Scientist: The target is quinol monooxygenase YgiN from Candidatus Kentron, possibly just one domain of it, and the binder is an 81-residue miniprotein.

Target: MSVNVFVELKVKKDRLDEFKVFMEEQISAMVGREGFFSVTFTQSQDDPSMFFLLSAWDTEERCQEHREWRREKGDIDTFKEYLVEDPRRIVCNQIKHTENKGKQSG

Starting binder: QPDPLQPTKADLEQGNLKDQAKVLVERVKAAGGTLRLYELAYALYKRNAKNFEKKGKKGSPWYKLYKEYLKALKKAIKALQ

Predicted complex (target, then binder):
């Protein structure tokens, strides 16, 4: 069963625009990773310092392999520079995924 | 296809970091080889290298690869200016 990983990120208020650029590049780097399906990177409308990642993976193990790869490369240390506190992370079993492709992209 | 800008673990395992840095720059060239792409790669991995220095991790093979990659990227940038 596929998994979704939800990550809540509290970003330093003077680093928001820089964090967006950093994360967009980090997310682009995920293309082609074995077992990676998707990621949506979002910012709260109510609190612009709050960001959320929702990723989808073949298994939790694939997600763990990706995290270890990032840690070994030094990306986690760079990532933490933007944060007020450690991320909150929740791993969920994906029960159902549905997309509306035609008219929504339209 | 992996991100052409990102060094990988396989890149560390190639034995000669200066040669591997040249291979990494060739991936950026194959992806378009624009000044923008070289400068983006430089900015991204300069941050990683800086953080390794701040945390006393200059012994890391990742740091050593990044230093060689940054040198090769800087040469590519200079050649386009």
């Amino acid at each position: 069963m596929s998994v979704n990983v939800f990550v809540e990120l509290k970003v330093k208020k003077d680093r928001l625009d820089e964090f967006k650029v950093f994360m967009e590049e980090q997310i682009s780097a995920m293309v082609g990773r074995e077992g990676f399906f998707s990621v949506t990177f979002t910012q709260s409308q109510d609190d612009p310092s709050m960001f959320f990642l929702l990723s989808a993976w073949d298994t939790e193990e694939r997600c763990q392999e990706h995290r270890e790869w990032r840690r070994e490369k030094g990306d986690i240390d760079t990532f933490k520079e933007y944060l007020v506190e450690d991320p909150r992370r929740i791993v969920c079993n994906q029960i159902k995924h549905t997309e509306n492709k035609g008219k929504q992209s339209g | 296809q992996p991100d052409p800008l990102q060094p990988t673990k396989a890149d560390l395992e190639q034995g000669n970091l200066k040669d591997q840095a040249k291979v990494l720059v060739e991936r950026v060239k194959a992806a378009g080889g624009t000044l923008r792409l070289y400068e983006l790669a430089y900015a991204l991995y300069k941050r990683n290298a800086k953080n390794f220095e701040k945390k006393g991790k200059k012994g890391s093979p990742w740091y050593k690869l990044y230093k060689e990659y940054l040198k090769a990227l800087k040469k590519a940038i200079k050649a386009l200016q």

What is the site like?

Colleague: It is mostly helical and rich in acidic residues, including the target's Glu18, Glu25, Asp75, Asp77 and Glu81. The binder meets it with its N-terminal loop and helices 3 and 4. All structures and binding outcomes here come from prediction, not measurement. Each design is compared with the best so far, the template.

Scientist: What does p.Asn48Lys do in helix 3?

Colleague: It is predicted to strengthen binding greatly, and becomes the template. Asparagine hydrogen-bonds to the target's Asp75, Thr78 and Lys73 backbone. Lysine forms salt bridges with Glu25 and Asp75 while lying against Phe22 and Thr78. A long, positive side chain plausibly suits these acidic surroundings, though the pose also shifts.

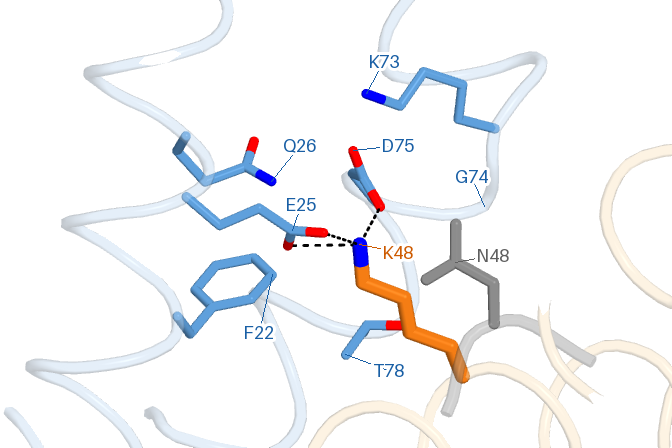
The p.Asn48Lys mutation near target Phe22, Glu25, Asp75 and Thr78, with the old side chain gray, the new orange and target residues blue. The close-ups each come from a single predicted structure, whose polar contacts are dashed; a bond that most other predictions lack is treated as absent in the text.

Scientist: And p.Asp3Asn, p.Pro7Ala and p.Lys9Thr together?

Colleague: That design scores far below the template. Asn3 meets the target's Ser28, Ala7 grazes Lys73, and Thr9 rests on Trp69, giving up lysine's salt bridge to Glu72. The binder's Leu40 also leaves target Asp17 and Glu18. No single mutation can be blamed.

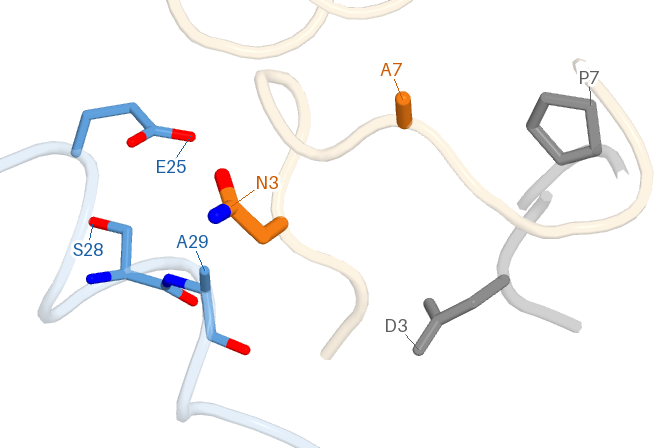
The p.Asp3Asn and p.Pro7Ala mutations near target Glu25, Ser28 and Ala29, with the old binder laid onto the new pose.

Scientist: How does p.Phe52Thr fare?

Colleague: It is computed to be unfavorable. In helix 3, phenylalanine covers the target's Lys73 and Gly74, whereas threonine reaches only Lys73. It may be too short to cover this surface.

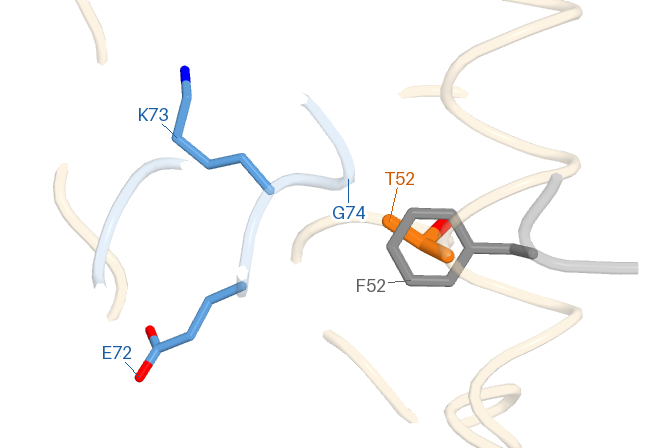
The p.Phe52Thr mutation beside target Glu72, Lys73 and Gly74.

Scientist: What about p.Ala41Tyr, in the same helix?

Colleague: It is predicted to boost binding and is carried forward. Alanine has no lasting contact, but tyrosine lies against the target's Val21 and Glu25 and hydrogen-bonds to the latter. That added reach seems to outweigh the binder's Lys48 losing touch with Phe22 and Glu25.

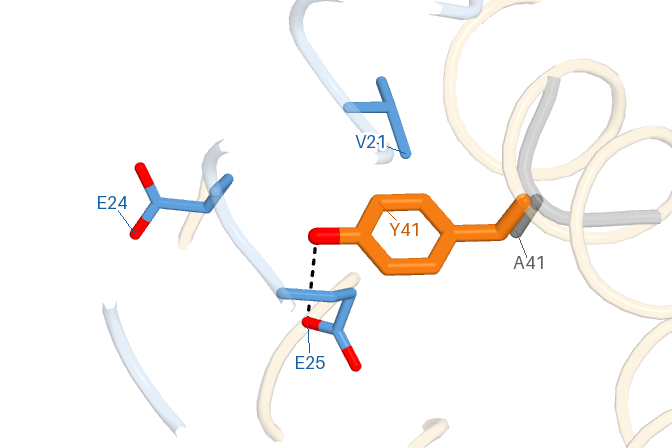
The p.Ala41Tyr mutation beside target Val21, Glu24 and Glu25.

Scientist: Suppose we combine p.Pro7Ala, p.Val23Pro and p.Leu44Val.

Colleague: The design scores above the template and replaces it. Ala7 makes a backbone hydrogen bond to the target's Trp69, which proline only brushes. Position 23, in helix 2, stays off the interface. Val44 keeps leucine's contacts with target Val21 and Phe22 and adds Glu18. A smaller residue may let helix 3 sit closer, but the credit cannot be divided.

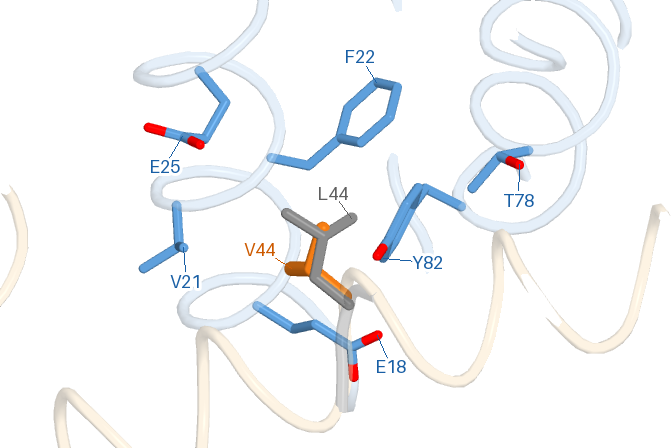
The p.Leu44Val mutation among target Glu18, Val21 and Phe22.

Scientist: What happens with p.Arg47Tyr?

Colleague: Predicted binding weakens. This helix 3 arginine forms salt bridges with the target's Glu18 and Glu81, despite the nearby positive Arg15. Tyrosine hydrogen-bonds to Arg15 and still touches Glu81 and Tyr82, but losing the charge pairing apparently costs more than is gained.

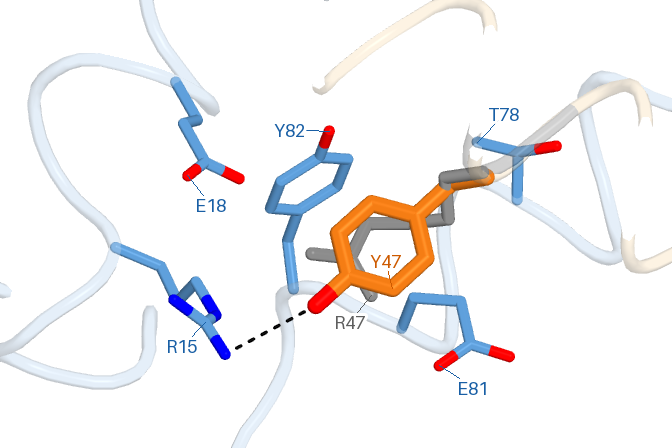
The p.Arg47Tyr mutation among target Arg15, Glu18, Glu81 and Tyr82.

Scientist: And p.Ala43Ser?

Colleague: It scores level with the template, which stays. Both small side chains sit against the target's Glu18, and the hydroxyl adds no evident bond.

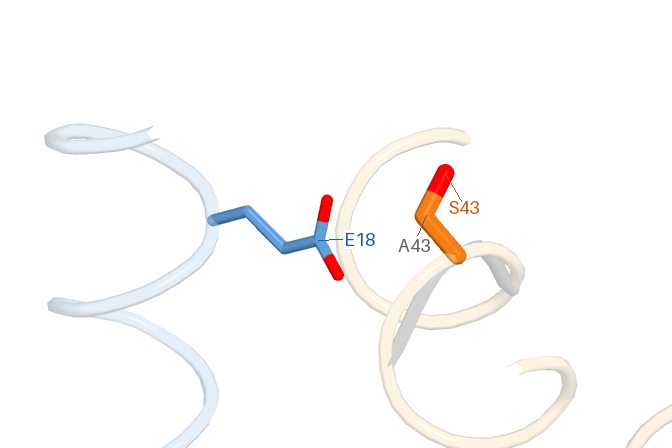
The p.Ala43Ser mutation beside target Glu18.

Scientist: Does p.Lys55Gln matter?

Colleague: It is computed to be about neutral and is not kept. A salt bridge from helix 3 to the target's Asp77 becomes a hydrogen bond, so a polar partner seems sufficient there.

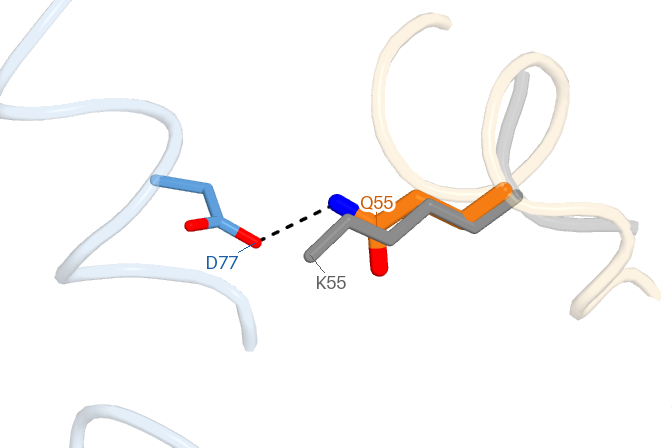
The p.Lys55Gln mutation beside target Asp77.

Scientist: How about p.Val44Ile?

Colleague: It is predicted to diminish binding. Isoleucine touches the same target residues, Glu18, Val21 and Phe22, but the binder's Ala43 loses Glu18 and its Tyr45 no longer lies against Glu25. The extra methyl group may nudge the helix outward.

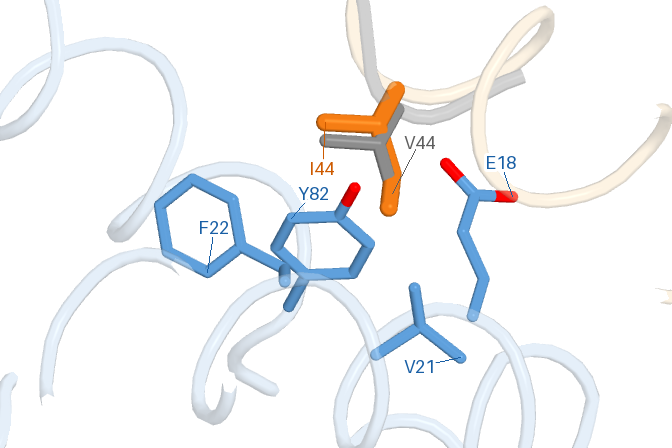
The p.Val44Ile mutation among target Glu18, Val21, Phe22 and Tyr82.

Scientist: What of p.Lys9Asn, p.Arg36Leu and p.Phe52Gln?

Colleague: Together they are computed to be unfavorable. Asn9 hydrogen-bonds to the target's Glu72, which lysine lies against, and the binder's Trp62 loses that residue. Leu36 gives up arginine's salt bridge to target Asp17. Gln52 trades coverage of Lys73 and Gly74 for a hydrogen bond to the Lys73 backbone. Any of these losses could contribute.

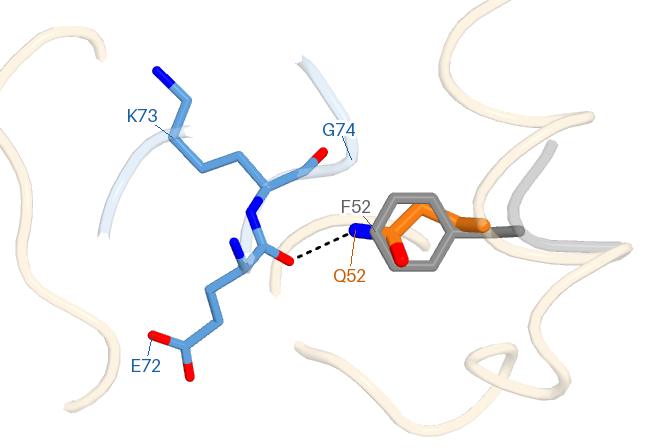
The p.Phe52Gln mutation beside target Glu72, Lys73 and Gly74.

Scientist: And p.Leu5Val with p.Tyr41Lys and p.Lys48Val?

Colleague: Predicted binding weakens sharply. Val5 keeps the target's Ala29, loses Ser28 and gains a backbone hydrogen bond to Lys73. Lys41 still touches Val21 and now forms a salt bridge with Glu25. Val48 retains only Thr78, losing Phe22 and the Asp75 salt bridge. Given the earlier gain from Lys48, I suspect its removal, though this design does not isolate it.

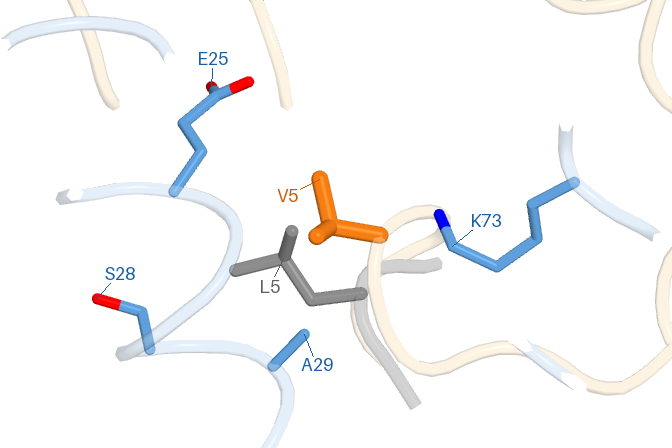
The p.Leu5Val mutation near target Ser28, Ala29 and Lys73.

Scientist: What follows from p.Leu5Lys, p.Gln6Ser and p.Ala43Lys?

Colleague: This design scores below the template. Lys5 loses leucine's hold on the target's Ser28 and Ala29. Ser6 merely skims Ala29 and Trp69, without glutamine's hydrogen bond to the Ser28 backbone. Lys43 touches Glu18 as alanine does, with no salt bridge. The loosened N-terminal loop is a plausible cause.

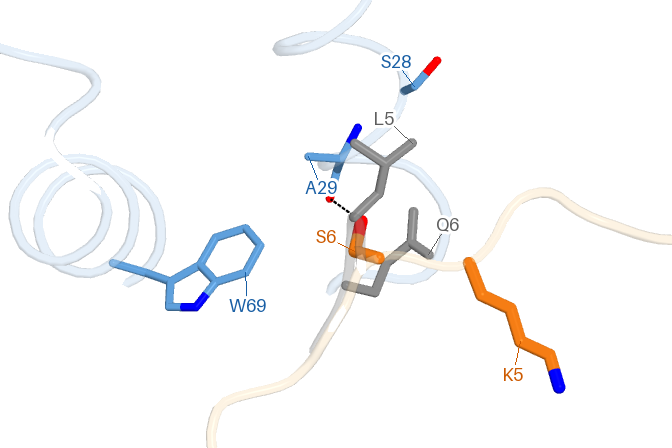
The p.Leu5Lys and p.Gln6Ser mutations near target Ser28, Ala29 and Trp69, with the old binder laid onto the new pose.

Scientist: How does p.Phe52Leu compare?

Colleague: Predicted binding is essentially unchanged, and the template stays. Leucine covers the target's Lys73 and Gly74 as phenylalanine does. Taken with the threonine result, this suggests that nonpolar bulk matters more than an aromatic ring.

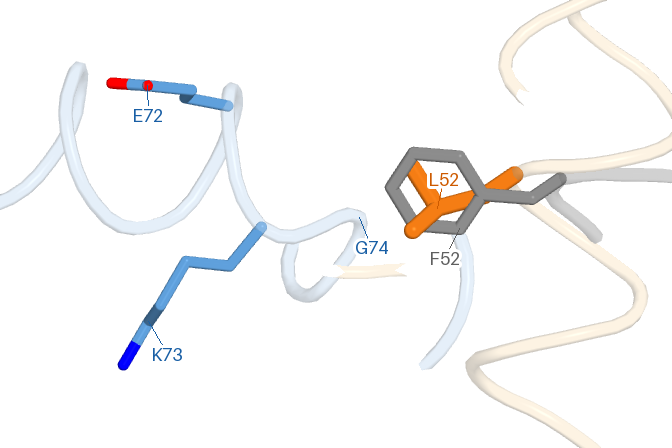
The p.Phe52Leu mutation beside target Glu72, Lys73 and Gly74.

Scientist: And p.Val44Tyr?

Colleague: It is computed to be strongly unfavorable. Tyrosine keeps the target's Val21 and Phe22 and reaches Glu25 and Thr78, but loses Glu18, while the binder's Trp62 leaves Trp69. As with isoleucine, extra bulk probably disturbs the fit, even though the ring touches more.

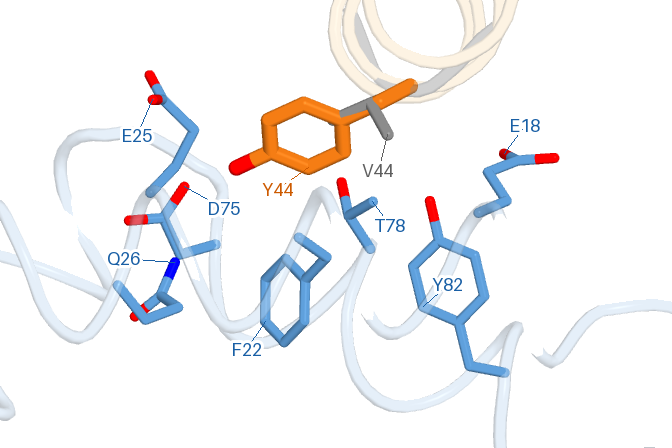
The p.Val44Tyr mutation among target Glu18, Phe22, Glu25 and Thr78.

Scientist: What does p.Ala7Asp do?

Colleague: It is predicted to diminish binding. The loop's backbone hydrogen bond to the target's Trp69 disappears, leaving only a glancing contact. Aspartate may alter the loop's shape or be disfavored near an acidic surface, but the contacts do not settle why.

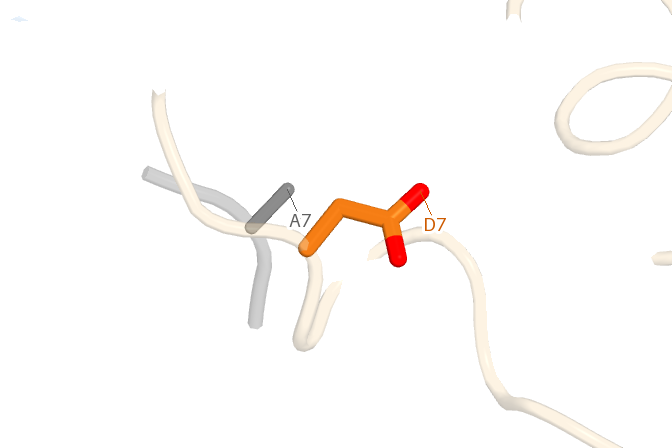
The p.Ala7Asp mutation, with no target residue close enough to be drawn.

Scientist: What about p.Asn51Tyr, p.Lys55Arg and p.Trp62Glu?

Colleague: The combination scores below the template. Tyr51 rests on the target's Gly74 and Asp77, giving up asparagine's hydrogen bonds to Thr78 and Glu81. Arg55 preserves the Asp77 salt bridge. In helix 4, Glu62 pairs with target Lys73 but sacrifices tryptophan's broad contact across Trp69, Glu72 and Lys73. Positions 51 and 62 are the likelier causes.

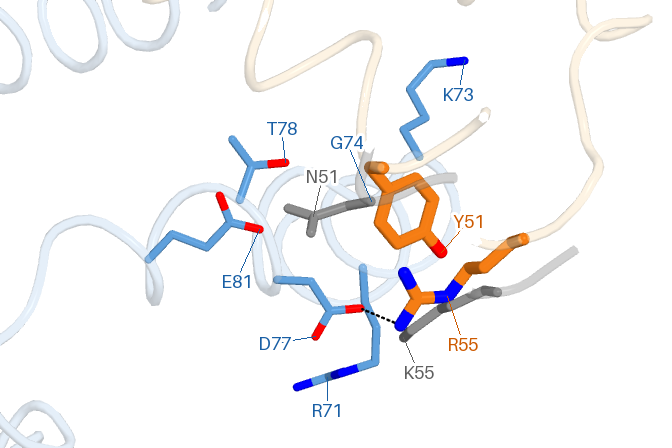
The p.Asn51Tyr and p.Lys55Arg mutations near target Gly74, Asp77, Thr78 and Glu81.

Scientist: Which design is best overall?

Colleague: The one carrying p.Pro7Ala, p.Val23Pro, p.Ala41Tyr, p.Leu44Val and p.Asn48Lys. It scores far above the start, with a confidently predicted interface.

Its sequence is: QPDPLQATKADLEQGNLKDQAKPLVERVKAAGGTLRLYELYYAVYKRKAKNFEKKGKKGSPWYKLYKEYLKALKKAIKALQ

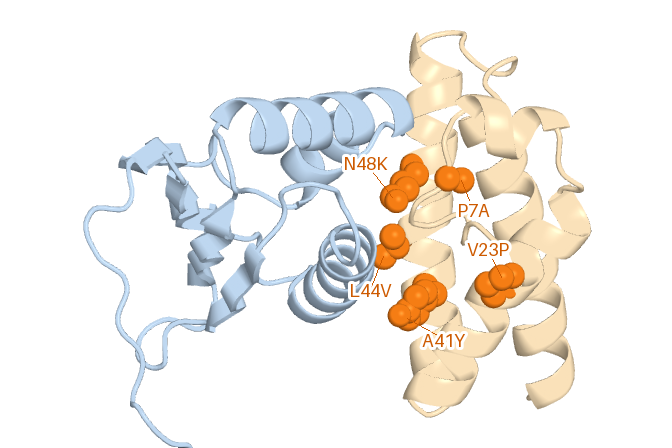
The final complex, with the target pale blue, the binder pale orange and side chains that differ from the start as orange spheres.

Scientist: So what does this target want from a binder?

Colleague: The predictions favor a helix 3 that pairs positive charges with the target's acids, especially Lys48 with Asp75 and Arg47 with Glu18 and Glu81. Against target Val21 they favor tyrosine at binder position 41 and a compact valine at 44. Position 52 suits a sizable nonpolar residue, phenylalanine or leucine, while 43 accepts alanine or serine and 55 lysine or glutamine.

With less certainty, since they change only in combinations, the binder's Leu5, Gln6, Arg36, Asn51 and Trp62 look worth keeping. The predictions argue against enlarging Val44, replacing the positive charges at 47 and 48, or placing threonine at 52 or aspartate at 7.